A phenylalanine on a target loop, surrounded by light-chain side chains, is the landmark of this binding site. The target is a bacterial predicted DNA-binding protein of the MmcQ/YjbR family, and the binder is an antibody Fv. All structures and outcomes here are computed, and none has been checked by experiment.

Target sequence: MDYKALEGLLLGKKGAVLEYPFGPDAAVFKVAGKMFALVAWQEEPLRITLKSDPGEADELRRIFSAIQPGYYMNKNHWNTVTLDGSVPQELLLTMIEASYRLVVKGLRKAEREALG

Starting antibody: VH: EVQLLESGGGLVQPGGSLRLSCAASGFTVSSYTMSWVRQAPGKGLEWVSSISGGRGYTYYADSVKGRFTISRDNSKNTLYLQMNSLRAEDTAVYYCAREPPLKSKSPEDGAVWGQGTTVTVSS VL: QAVLTQPASLSASPGASASLTCTLRSGFSVGEFLIYWYQQKPGSPPQYLLRYYSDSDKQQGSGVPSRFSGSKDASANAGILLISGLQSEDEADYYCMIETIAARVFGGGTKLTVL

The predicted pose of the binder on its target:
């Protein structure tokens, strides 16, 4: 999957916006001001950092060497996925949706309702 | 003993170019993330650019992207910063730094800074 | 809109403690970031002090006294550098930094005066 396809998937989430708060090479995707994905978009292969439940994060890391702790993030809740083809695309899509939903679940009620 | 020595700074006119060098000893430069950090007179530290260990991915601050190029020569164990289209706001002391690995296994893998080299951009 | 904010100056007495803050911009949680700390004395390059993610994931720089320690204050959304038993040689500028996969960001620095 190339970056433009990945960007499209991420921006397709309701209320998603793209920012570069750390500089031009780290693409940060937010919903209601909260980060749900971070992409090192100039890398080959691409790397994406996504939020997950700690138990699921730990299990995925055991199965896939391309899934590692989000080292720059809370390691219990974030994984960094190397998009080298070893992680099935359906799993990646599931992980993206799960990250988005976890962040939305953590929003204040007014923020969640503003999304619709 | 781990050491970093910057060179190549000097006085240059706006629009000009300079190439900074950082000679490394006591470790292999390609095994670590290496960075350039600058400090304008009387100002704080500003990250400029990094090159990752191993594959050598490069990253730039917004203020320099498109003008500066970080590189390394593994045969000379040396890091470089090619600075083009220089501006007055690029005037600073430029430091070379070795970053500690995220999965550090040794206290000797801590961050190391060079002494800096001064770049002055003035007409 | 700075990503990291540090107070410009702080004063403390010899033998006391200084608590230096590094506040992350709204929308980011300090609990999610590895915080690096550097010391810089006038006319000298920066020196690495430590990095702190959690009590189980931290690193002291080589030769850095144990009276320097890192922590986080989640309610303030800030990284903390604690310097206990302040000595005159601790008078310096202190910078915090965070890193991401593809970027590094410094705070503006705090000038610590020991008087």
């Amino acid at each position: 999957m190339d970056y433009k396809a990945l960007e499209g998937l991420l921006l397709g989430k309701k209320g998603a916006v793209l920012e570069y708060p750390f500089g031009p090479d780290a693409a940060v995707f937010k919903v209601a001001g909260k980060m749900f994905a971070l992409v090192a978009w100039q890398e080959e292969p691409l790397r994406i950092t996504l939020k997950s439940d700690p138990g699921e994060a730990d299990e995925l890391r055991r199965i896939f060497s391309a899934i590692q702790p989000g080292y720059y993030m809370n390691k219990n809740h974030w994984n960094t996925v190397t998009l080298d083809g070893s992680v099935p695309q359906e799993l990646l899509l599931t992980m993206i949706e799960a990250s988005y939903r976890l962040v939305v679940k953590g929003l204040r009620k007014a923020e969640r309702e503003a999304l619709g | 003993e781990v050491q970093l020595l910057e060179s190549g700074g000097g006085l240059v006119q706006p629009g000009g170019s300079l190439r900074l060098s950082c000679a490394a000893s006591g470790f292999t430069v390609s095994s670590y993330t290496m960075s350039w950090v600058r400090q304008a007179p009387g100002k704080g530290l500003e990250w400029v650019s990094s090159i990752s260990g191993g594959r050598g991915y490069t990253y730039y601050a917004d203020s320099v992207k498109g003008r500066f190029t970080i590189s390394r020569d593994n045969s000379k164990n040396t890091l470089y910063l090619q600075m083009n289209s220089l501006r007055a706001e690029d005037t600073a002391v430029y430091y070379c730094a070795r970053e500690p690995p995220l999965k550090s296994k040794s206290p000797e893998d801590g961050a190391v800074w060079g002494q800096g080299t001064t770049v002055t951009v003035s007409s | 809109q700075a990503v990291l904010t540090q107070p410009a100056s702080l004063s403390a007495s010899p033998g006391a403690s200084a608590s230096l803050t590094c506040t992350l911009r709204s929308g980011f949680s300090v609990g999610e970031f590895l915080i690096y700390w550097y010391q810089q004395k006038p006319g000298s390059p920066p020196q690495y002090l430590l990095r702190y993610y959690s009590d189980s994931d931290k690193q002291q720089g080589s030769g850095v006294p144990s009276r320097f320690s890192g922590s986080k204050d989640a309610s303030a959304n800030a990284g903390i550098l604690l310097i206990s038993g302040l000595q005159s040689e601790d008078e310096a500028d202190y910078y915090c930094m965070i890193e991401t996969i593809a970027a590094r960001v410094f705070g503006g620095g705090t000038k610590l005066t020991v008087l």

Numbering runs sequentially along each chain. Antibody residues are marked heavy or light; all others, including that phenylalanine, F22, belong to the target. Each candidate is compared with the parent sequence, the best design up to that point.

Problem: What does heavy R55->W do in CDR-H2?

Solution: The mutation is expected to reduce affinity. The arginine only grazes the target loop at E44 and P45. The candidate cannot be placed reliably, and such faint contacts do not explain the loss.

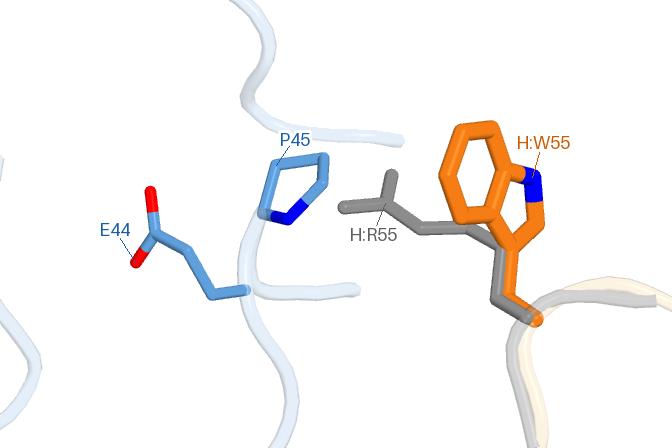
Heavy R55->W overlaid on the parent pose, with the old side chain gray, the new one orange and target E44 and P45 blue. The close-ups each come from a single predicted structure, whose polar contacts are dashed; the text goes by what most predictions agree on, which may be fewer bonds.

Problem: How does light I101->F fare in CDR-L3?

Solution: Computed binding goes down. The isoleucine rests against Y72 and the strand residues L38, A40 and R47. A rigid ring may fit this surface poorly, although its modelled position is too uncertain to tell.

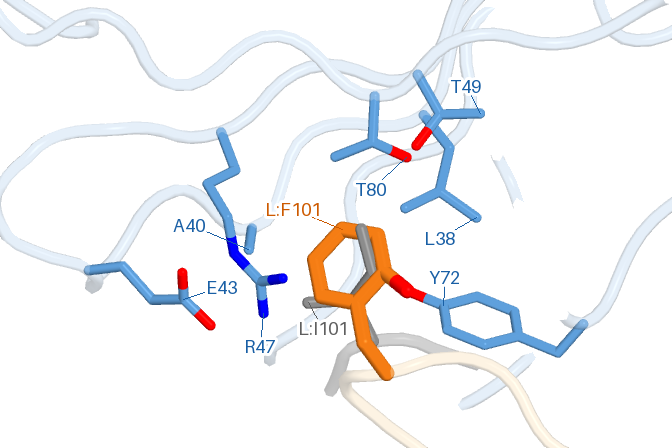
Light I101->F near target L38, A40, R47 and Y72.

Problem: What follows from light F28->Q in CDR-L1?

Solution: Affinity is expected to fall. The parent's ring lies against P21, F22 and K30. No dependable pose emerges with glutamine, but a flexible amide is probably a poor substitute for that broad nonpolar face.

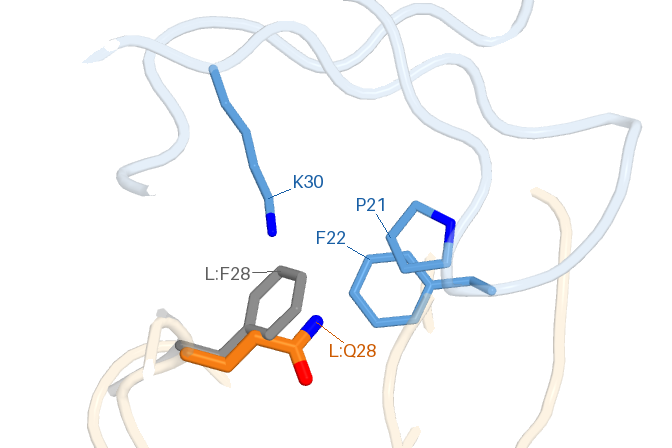
Light F28->Q overlaid on the parent pose, with target P21, F22 and K30.

Problem: In the same loop, what is the effect of light E32->F?

Solution: It lowers computed binding. The glutamate touches M73 and W78, hydrogen-bonds to W78 and pairs backbone to backbone with N74. The candidate's contacts are uncertain, but a phenylalanine side chain cannot form an ordinary hydrogen bond, which may account for the cost.

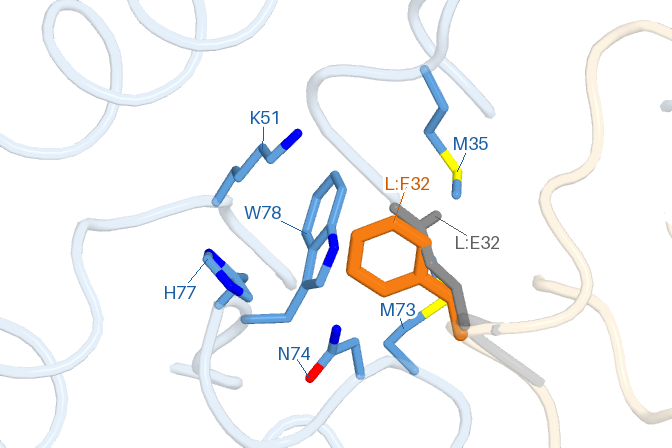
Light E32->F overlaid on the parent pose, with target M73, N74 and W78.

Problem: How does light A102->V in CDR-L3 compare with the parent sequence?

Solution: This candidate is predicted to bind less well. Alanine sits against D25 and A26, where two extra methyl groups may not fit. Without a trustworthy pose for valine, crowding remains an inference.

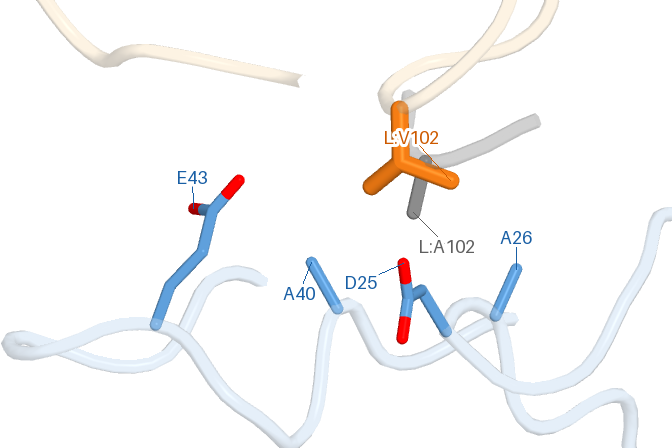
Light A102->V near target D25, A26 and A40.

Problem: What happens with heavy Y59->L in CDR-H2?

Solution: Computed binding drops. Tyrosine both leans on E43 and hydrogen-bonds to it. The candidate's placement is unresolved, but leucine has neither ring nor hydroxyl, and either loss could matter.

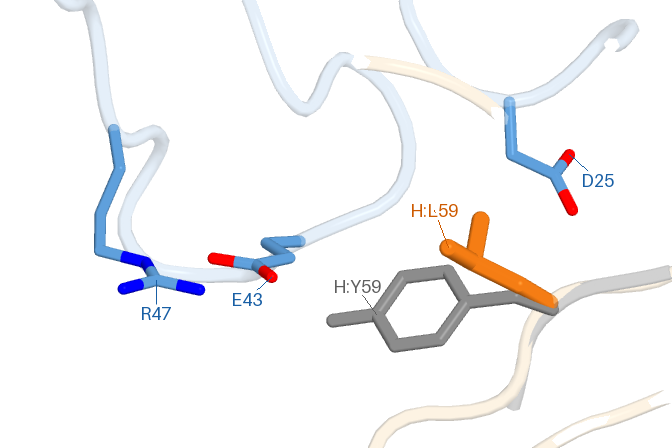
Heavy Y59->L overlaid on the parent pose, with target D25, E43 and R47.

Problem: What does light Y53->M do in CDR-L2?

Solution: It is expected to enhance affinity greatly, and this candidate becomes the parent sequence. Methionine keeps the tyrosine's packing against M73 and N74 but gives up its hydrogen bond to N74. The backbone of light G31 now bonds to N74, while light F28 reaches M35 and light V3 reaches P21. A slimmer, flexible nonpolar side chain may let the light chain settle more closely.

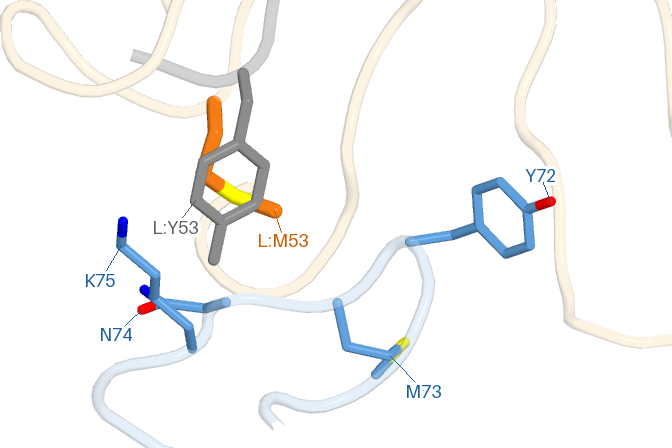
Light Y53->M near target M73, N74 and K75.

Problem: Nearby, how does light D57->A fare?

Solution: Computed binding goes down. Aspartate only brushes K75 in the parent sequence, and alanine makes no lasting target contact, though heavy K103 gains one with Y71. The acid may supply a useful attraction to K75 even without close contact.

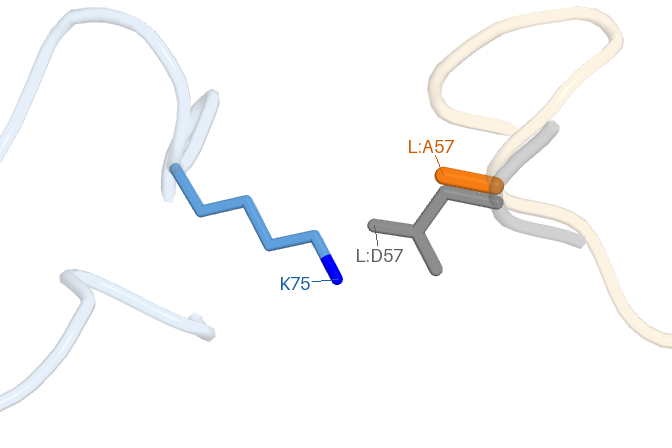
Light D57->A near target K75.

Problem: What is the effect of light F28->I?

Solution: The mutation is expected to reduce affinity. Phenylalanine spans P21, F22, K30 and M35, whereas isoleucine reaches only F22. Light F33 picks up M35, but light V3 loses P21. Being nonpolar is apparently not enough here.

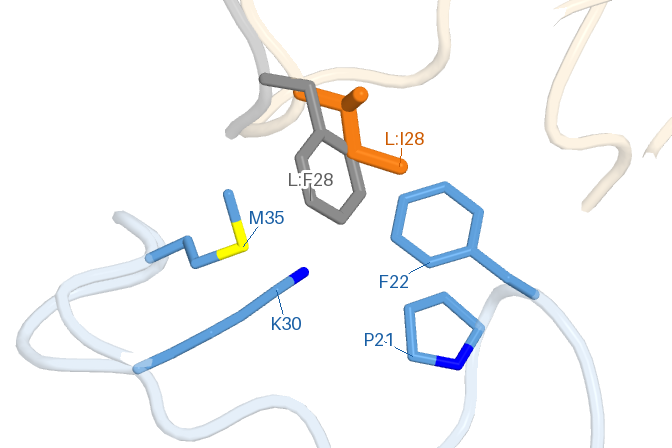
Light F28->I near target P21, F22, K30 and M35.

Problem: What happens with light F28->L?

Solution: Computed binding falls sharply. Leucine also keeps only F22, and light V3 again loses P21, while heavy K103 gains Y71. All three replacements suggest a need for the broad ring, though the contacts do not explain why leucine costs more than isoleucine.

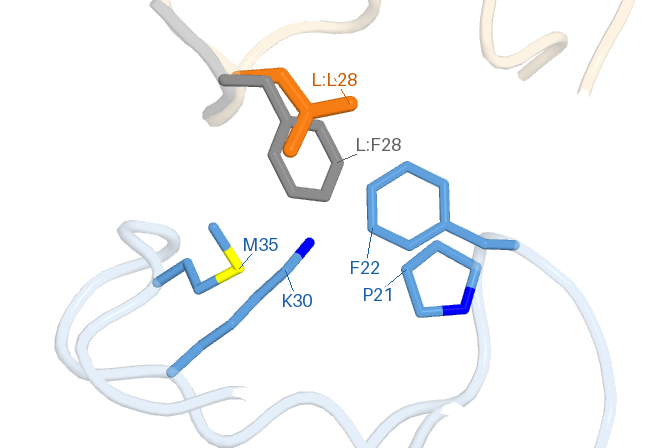
Light F28->L near target P21, F22, K30 and M35.

Problem: What follows from light M53->Q?

Solution: Predicted affinity declines. Glutamine retains the contact with N74 but loses M73, although heavy K103 gains Y71. Since glutamine and methionine are similar in length, nonpolar character probably matters here alongside shape.

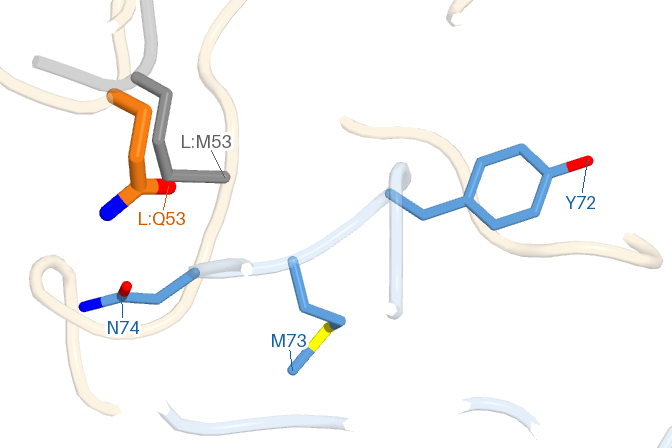
Light M53->Q near target Y72, M73 and N74.

Problem: How does light E99->A fare in CDR-L3?

Solution: Computed binding goes up, and the mutation joins the parent sequence. Alanine touches Y72 just as glutamate does, and light R104 now meets that ring too. Removing a larger, charged group may make room around Y72 or avoid the cost of burying an acid.

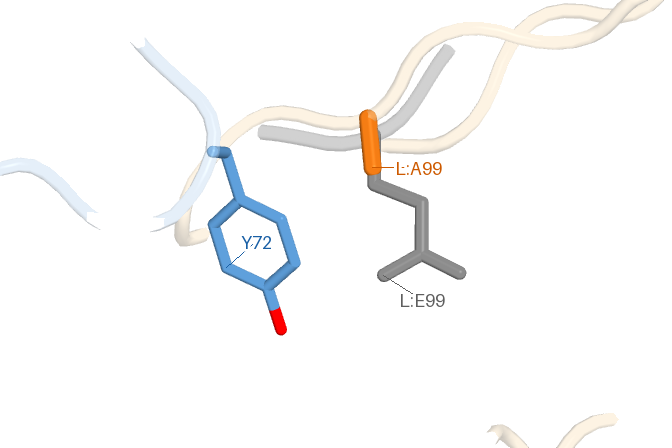
Light E99->A near target Y72.

Problem: What does light I101->P do?

Solution: Computed binding is essentially unchanged, so the parent sequence keeps isoleucine. Proline exchanges contacts with L38, A40 and R47 for Y71 and Y72, and light R104 loses Y72. Gains and losses may cancel at a position that seems to accept compact side chains more readily than phenylalanine.

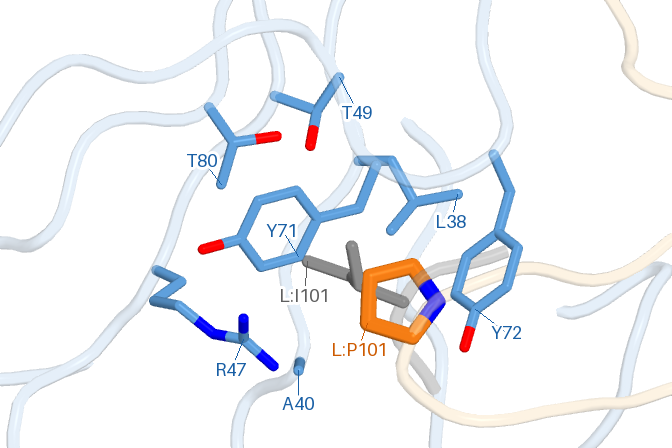
Light I101->P near target L38, A40, R47, Y71 and Y72.

Problem: One position along, what is the effect of light A102->P?

Solution: It is expected to reduce affinity greatly. Alanine nestles against D25, A26 and A40, while proline holds no stable contact. The antibody shifts, losing the hydrogen bonds from heavy Y57 to the E44 backbone and from the heavy Y60 backbone to D25, plus the contact of heavy K65 with P24. As with valine, space may be short, and proline also constrains the backbone.

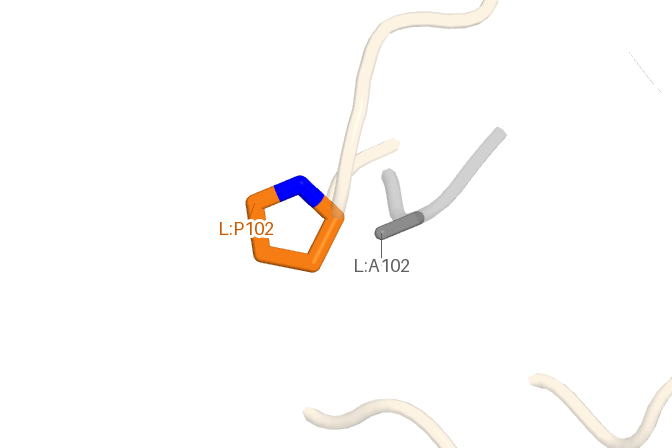
Light A102->P, with the parent antibody overlaid on the candidate's pose.

Problem: What happens with light L34->H in CDR-L1?

Solution: Computed binding drops steeply. Leucine lies against Y72 and shares a backbone-to-backbone hydrogen bond with it. Histidine keeps the packing without the bond, and a salt bridge between light D57 and K75 also disappears. The polar ring may push the two backbones out of alignment.

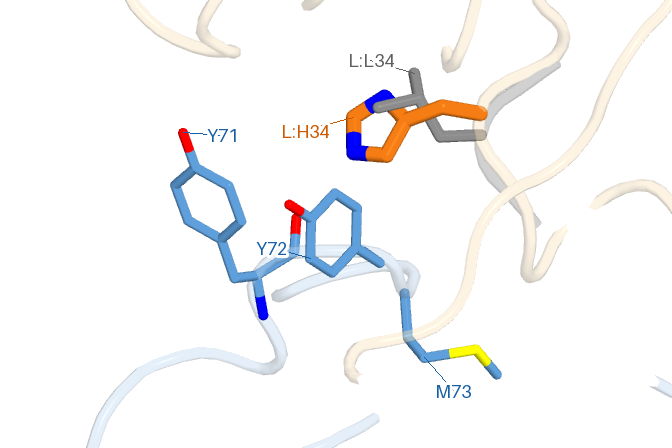
Light L34->H near target Y71, Y72 and M73.

Problem: How does light T100->V in CDR-L3 compare with the parent sequence?

Solution: The mutation is expected to enhance affinity and is carried forward. Both side chains touch F22 and L38, but valine replaces a hydroxyl with a methyl, which probably suits these nonpolar partners. The gain comes even though light L34 loses its packing against Y72, and light I101 loses L38 and A40.

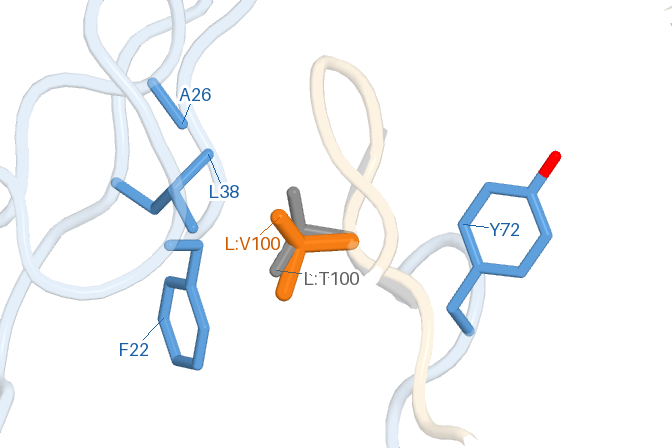
Light T100->V near target F22, A26, L38 and Y72.

The best candidate combines light Y53->M, light E99->A and light T100->V. Its interface is modelled with confidence, and it is predicted to bind far better than the starting antibody.

Final antibody: VH: EVQLLESGGGLVQPGGSLRLSCAASGFTVSSYTMSWVRQAPGKGLEWVSSISGGRGYTYYADSVKGRFTISRDNSKNTLYLQMNSLRAEDTAVYYCAREPPLKSKSPEDGAVWGQGTTVTVSS VL: QAVLTQPASLSASPGASASLTCTLRSGFSVGEFLIYWYQQKPGSPPQYLLRYMSDSDKQQGSGVPSRFSGSKDASANAGILLISGLQSEDEADYYCMIAVIAARVFGGGTKLTVL

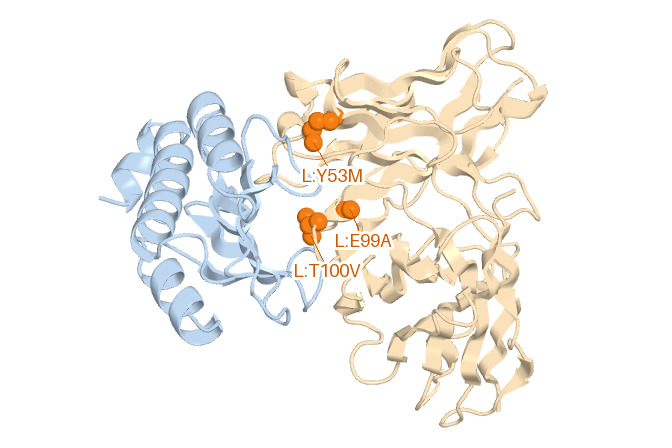
The final complex, with the target pale blue, the antibody pale orange and side chains that differ from the start as orange spheres.

The predictions favor a nonpolar surround for F22, with a full aromatic ring at light 28 and valine at light 100, alongside light F33, light I98 and light V105. Along the target loop from Y72 to N74, they favor flexible, nonpolar methionine at light 53, small alanine at light 99 and leucine at light 34, with the backbone hydrogen bonds to Y72 and N74 intact. Light 102 does best as alanine, while light 101 accepts isoleucine or proline.

Polar groups appear useful where they have a partner: light E32 with W78, heavy Y59 with E43, heavy R55 with the E44 backbone and possibly light D57 near K75. The predictions argue against replacing these with nonpolar side chains, and against removing the ring at light 28, enlarging light 102, or placing phenylalanine at light 101, histidine at light 34 or glutamine at light 53.